Scientist: The starting design is a nanobody against a DUF7793 domain-containing protein from an unclassified Aequorivita.

Target: MERVLETEFCKFWTDGDILYIIYKPIEYLDIDIAKNIVSSRLRFQQGRKQVIFCDTRGIMDSSKIARDYLALEGSILTQKIAIFDDRKFATVMLKYYLFRNVPIVPTAIFTNRDDAITFLRIN

Starting nanobody: QVQLQESGGGLVQAGGSLTLSCAVSGLTFSNYAMGWFRQAPGKEREFVAAIASNGSFSYYTDSVKGRFTISRDNAKNTVFLQMNSLKPEDTAVYYCAADRSPPNVIAVAESGFDYWGQGTQVTVSS

How does it sit, numbering each chain sequentially?

Colleague: All structures and binding outcomes here are computed predictions, not measurements. In CDR3, Asn104, Ile106 and Val108 pair backbone to backbone with a target strand at Thr107 and Ile109. The binder's Pro102 rests on the target's helical Leu98 and Phe99, and binder Asp99 forms a salt bridge with target Lys95. In CDR2, Phe57 and Tyr59 cover the target's Pro106, Phe110 and Phe119. This is our template until a variant beats it.

Scientist: Should G112W be considered a gain-of-binding variant?

Colleague: No, it is predicted to lose binding. This CDR3 position keeps its backbone hydrogen bond to target Lys95, and tryptophan adds packing on the target's Thr91, Leu94, Lys95 and Ile109. Binder Asp99 stops packing against that lysine, so the bulk may disturb its neighbours.

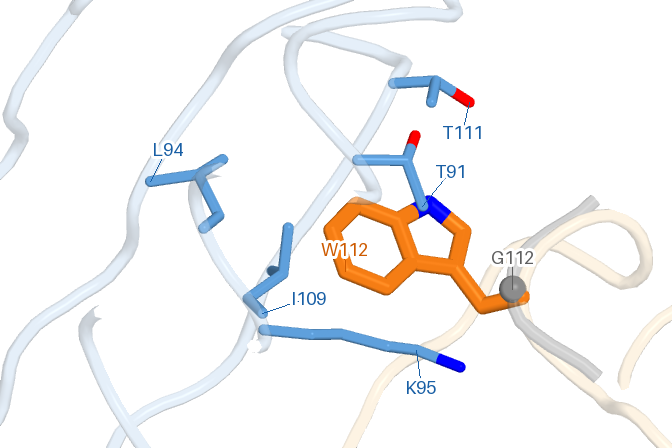
G112W beside target Thr91, Leu94, Lys95 and Ile109, with the old side chain gray, the new orange and target residues blue. In every panel, a dashed line is a polar contact in that particular model; the text follows the consensus of the predictions, so the two can differ.

Scientist: Were the binder to carry F57L, how would it fare?

Colleague: Likely far worse than the template. Leucine still reaches target Pro106 and Phe119, so the contacts alone don't explain it. A flat aromatic ring probably fits those two rings better than a branched chain does.

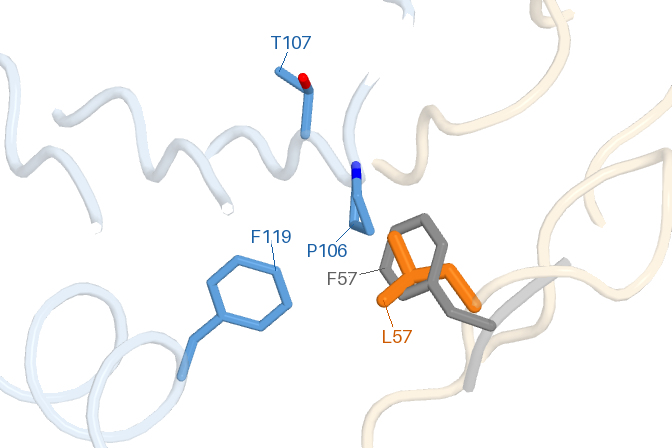
F57L beside target Pro106, Thr107 and Phe119.

Scientist: Does Y59M/P102W favour or disfavour binding?

Colleague: It strongly disfavours predicted binding. Methionine keeps tyrosine's partners and adds target Ala108, while tryptophan trades target Leu98 for Lys95 and Val102. The binder's Asp99, Arg100 and Pro103 all lose packing, suggesting a disturbed CDR3, though neither substitution can be blamed alone.

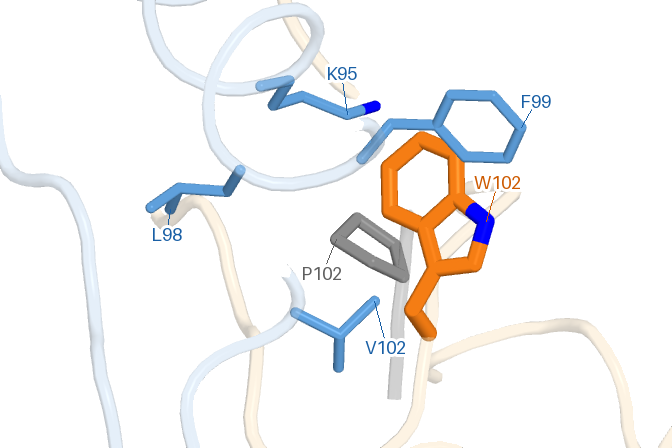
P102W beside target Lys95, Leu98, Phe99 and Val102.

Scientist: Is P102I a gain-of-binding variant?

Colleague: No, modelled binding falls sharply. Isoleucine retains target Leu98 and Phe99 and adds Val102, but binder Arg100 comes off target Phe99. Proline's ring may hold the loop in a shape that hydrophobicity alone cannot maintain.

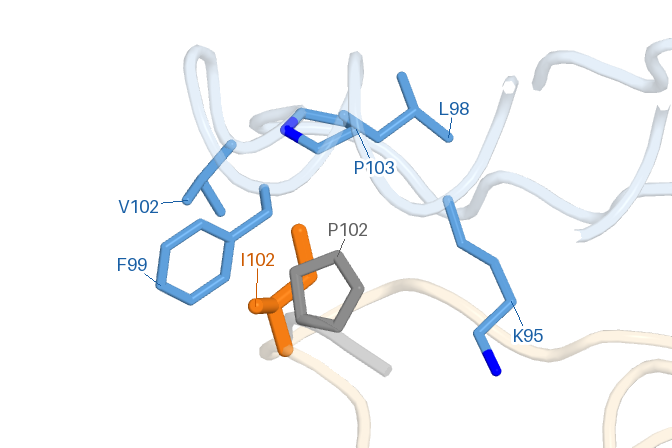
P102I beside target Leu98, Phe99 and Val102.

Scientist: How would a binder carrying Y59K/P102A fare?

Colleague: Likely far worse than the template. No reliable bound arrangement emerges, so there are no new contacts to interpret. Placing a charge by target Phe110 and Phe119 could be costly, as could loosening CDR3.

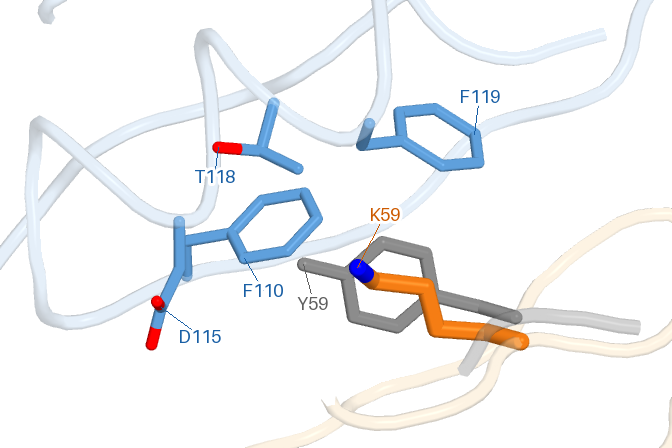
Y59K with target Phe110, Asp115, Thr118 and Phe119.

Scientist: Comment on whether F57L/R100V favours binding.

Colleague: It is predicted to disfavour it. Leucine again meets target Pro106 and Phe119. In CDR3, arginine lies against target Phe99, whereas valine only grazes it and Lys95. The drop is milder than with F57L alone, so valine may compensate somewhat, though the contacts don't show how.

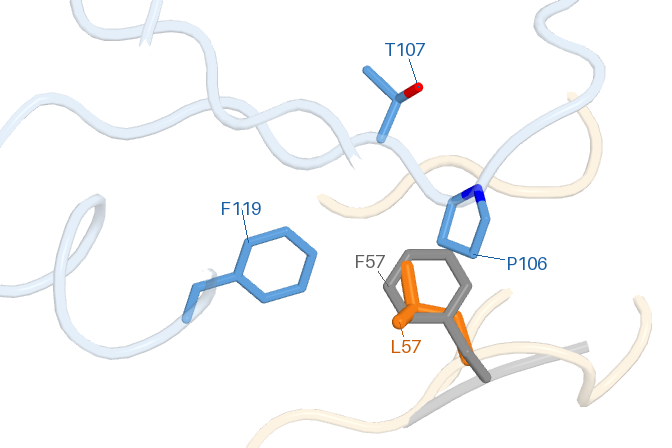
F57L near target Pro106, Thr107 and Phe119.

Scientist: Should S101G count as a gain of binding?

Colleague: No, as a predicted loss. This CDR3 serine only brushes target Lys95 and Phe99, and glycine brushes just Phe99. With so little contact at stake, extra loop flexibility is a plausible cause.

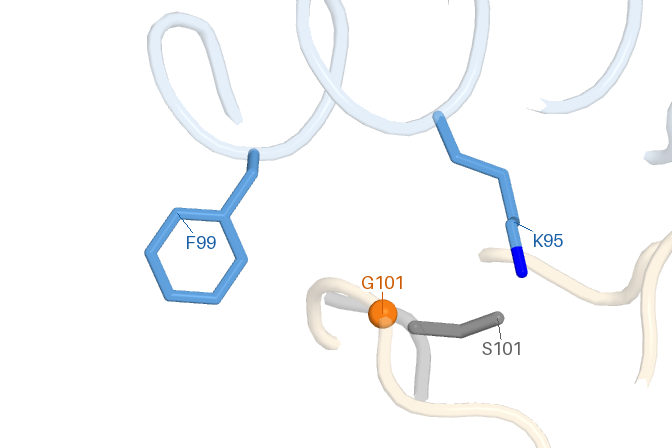
S101G beside target Lys95 and Phe99.

Scientist: With Y59H/P102W, how would the binder compare?

Colleague: Likely far worse than the template. Its placement on the target is too uncertain to assign contacts. Histidine brings a more polar ring to the target's Phe110 and Phe119, and tryptophan removes the CDR3 proline's constraint. Either might contribute.

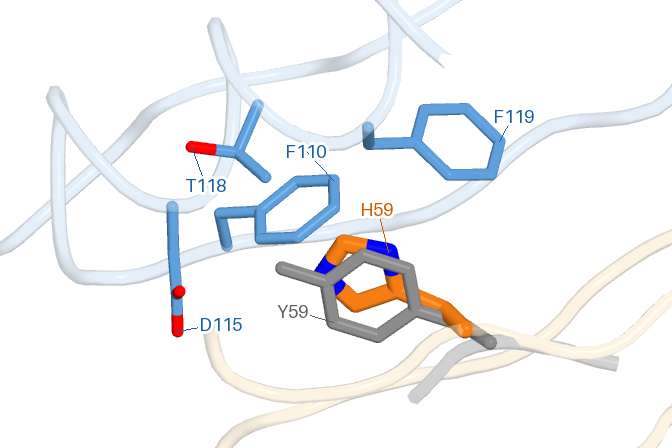
Y59H with target Phe110, Asp115, Thr118 and Phe119.

Scientist: Does I106Y/V108F help or hinder binding?

Colleague: It is expected to hinder it greatly. In the template, both positions hydrogen-bond to the target strand through their backbones, and Val108 leans on target Phe110. The variant has no dependable pose. Beta-branched residues suit strands, and two bulky rings may crowd the pairing.

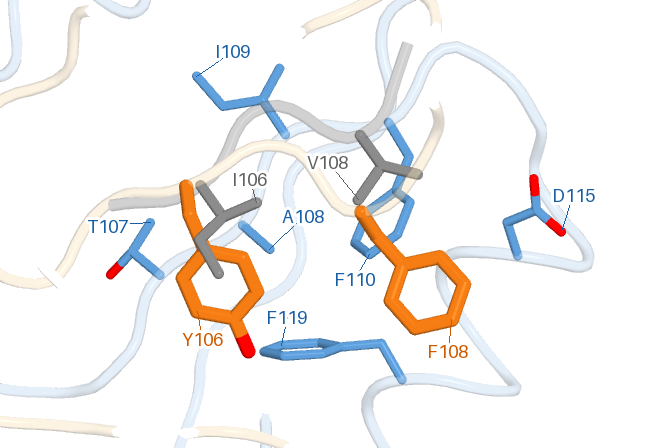
I106Y/V108F with target Thr107, Ala108, Ile109 and Phe110.

Scientist: Would N104L/A109D be a gain-of-binding variant?

Colleague: No, a large loss is predicted. Leucine keeps the backbone bond to target Thr107 and packs along target Ile104, Val105 and Pro106, but lacks asparagine's hydrogen bond to the backbone of target Pro103. Aspartate bonds to target Thr111, which alanine hardly reaches. The missing bond or a partly buried charge may outweigh the added contacts.

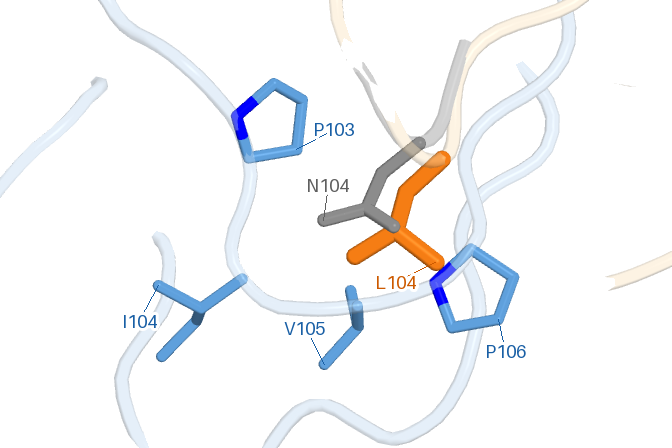
N104L beside target Pro103, Ile104, Val105 and Pro106.

Scientist: Were the binder to carry Y59F, how would it do?

Colleague: Likely better, and this becomes the template. The ring keeps target Phe110 and Phe119 and now also contacts Asp115 and Thr118. Tyrosine's hydroxyl shows no hydrogen bond to the target, so removing it may let the ring settle more closely.

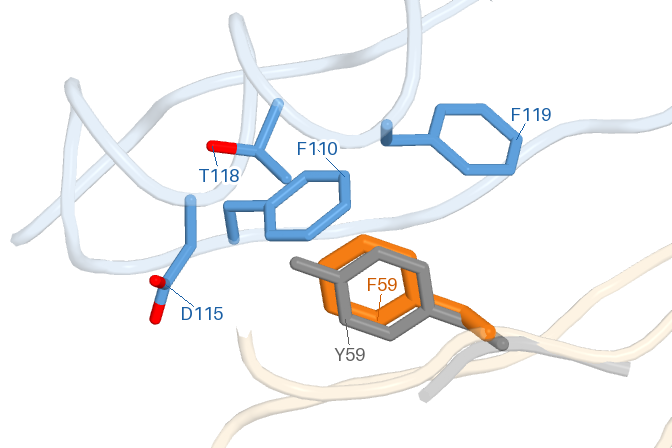
Y59F beside target Phe110, Asp115, Thr118 and Phe119.

Scientist: Does F59T/S111E favour or disfavour binding?

Colleague: It favours predicted binding, and both substitutions join the template. Threonine still touches target Phe110 and Phe119. In the binder's framework, Thr61 gains a hydrogen bond to target Asp115, while Lys65 packs against target Thr118 and bonds to the backbone of target Arg121. A smaller residue 59 may let the framework approach. Neither serine nor glutamate at CDR3 position 111 makes lasting target contact, but a contribution from it cannot be excluded.

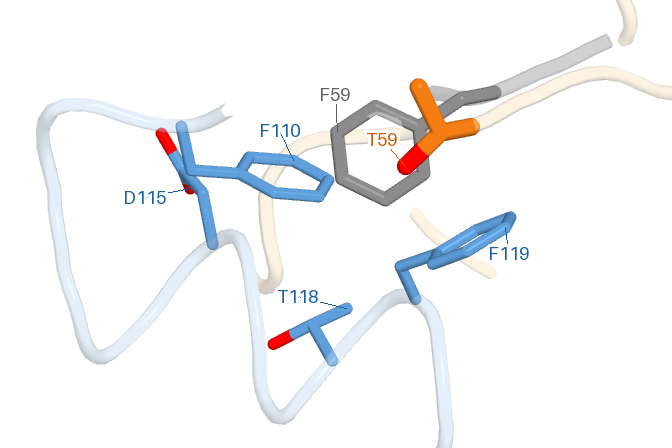
F59T beside target Phe110, Asp115, Thr118 and Phe119.

Scientist: Should T59Y be considered a gain of binding?

Colleague: No, computed binding weakens, so Thr59 stays. Tyrosine meets the same two target phenylalanines, but binder Thr61 loses target Asp115, and binder Lys65 shifts from target Thr118 to Ile122. With binder Glu111 unchanged, this isolates threonine's advantage over tyrosine, perhaps from leaving room for the framework.

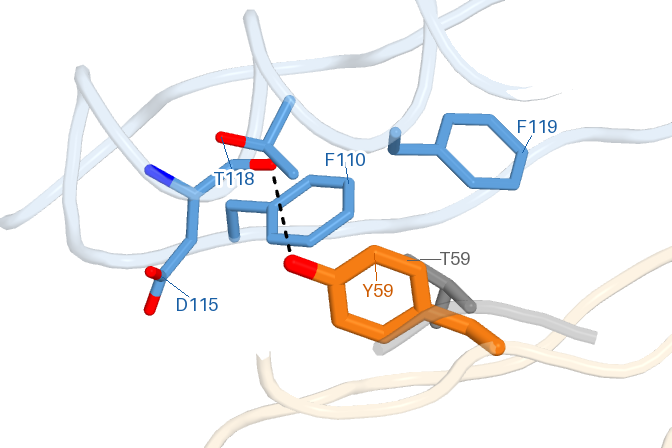
T59Y beside target Phe110, Asp115, Thr118 and Phe119.

Scientist: How would F57Q fare?

Colleague: Likely far worse than the template. Glutamine keeps target Pro106 and Phe119 and adds a hydrogen bond to the backbone of target Thr107, while the binder's Lys65, Pro103 and Asn104 lose some packing. As with leucine, the missing aromatic ring seems to matter.

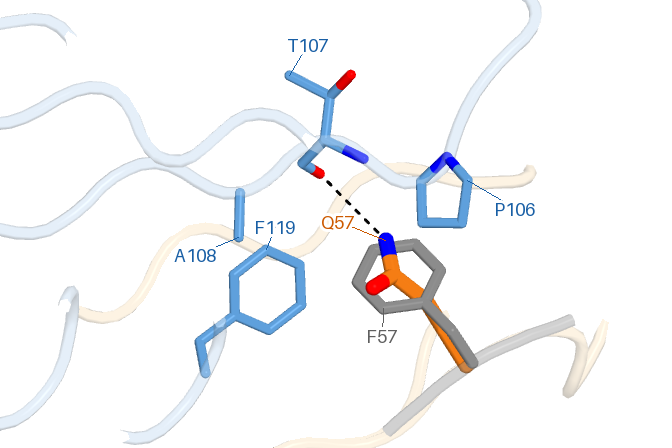
F57Q beside target Pro106, Thr107, Ala108 and Phe119.

Scientist: Comment on whether A107I/G112Q favours binding.

Colleague: It is predicted to favour it, and both are kept. Isoleucine in CDR3 meets target Lys95 and Ile109, as alanine does, and may fill that space better while suiting the strand pairing. Glutamine only skims target Thr91, Val92 and Lys95, where glycine skims just the lysine. Their separate contributions are unknown.

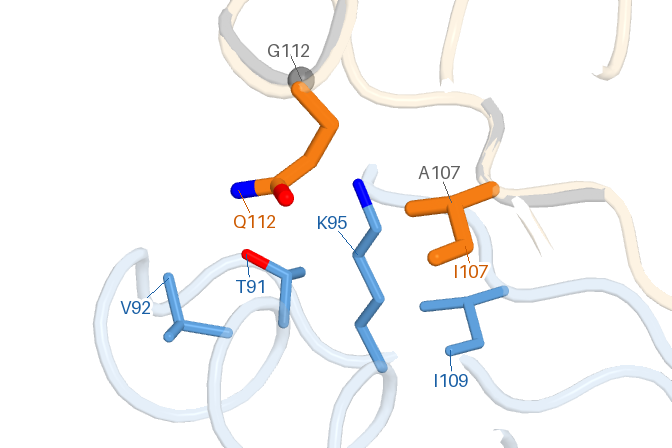
A107I/G112Q beside target Thr91, Val92, Lys95 and Ile109.

Scientist: Which design is best overall?

Colleague: The one carrying Y59T/A107I/S111E/G112Q. Its predicted binding is far better than the starting design's, and its interface is modelled confidently.

Final nanobody: QVQLQESGGGLVQAGGSLTLSCAVSGLTFSNYAMGWFRQAPGKEREFVAAIASNGSFSTYTDSVKGRFTISRDNAKNTVFLQMNSLKPEDTAVYYCAADRSPPNVIIVAEEQFDYWGQGTQVTVSS

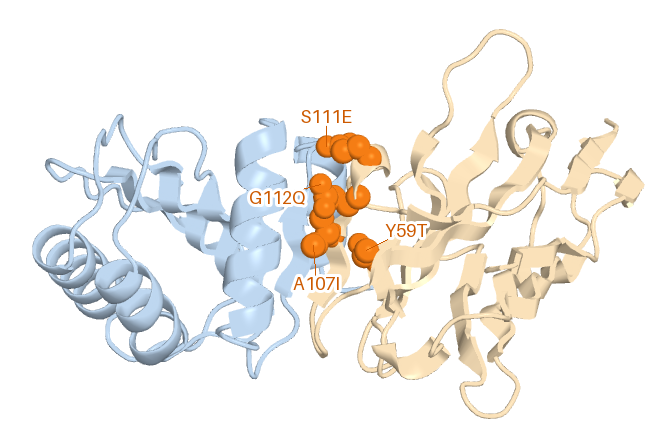
The final complex, with the target pale blue, the binder pale orange and side chains that differ from the start as orange spheres.

Scientist: What does this target want from a binder?

Colleague: The predictions favour a CDR3 that pairs with the target strand at Thr107 and Ile109, using the binder's Asn104 and beta-branched Ile106, Ile107 and Val108. They favour binder Pro102 against target Leu98 and Phe99, with binder Asp99 retained opposite target Lys95. In CDR2, they prefer aromatic Phe57 on target Pro106 and Phe119, and a small threonine at 59, alongside polar framework contacts from Thr61 and Lys65.

They argue against replacing the binder's Phe57 or Pro102, and against glycine at 101 or tryptophan at 112. I106Y/V108F and N104L/A109D are disfavoured as pairs. Extra contacts alone are a poor guide, since several variants add them and still lose predicted binding.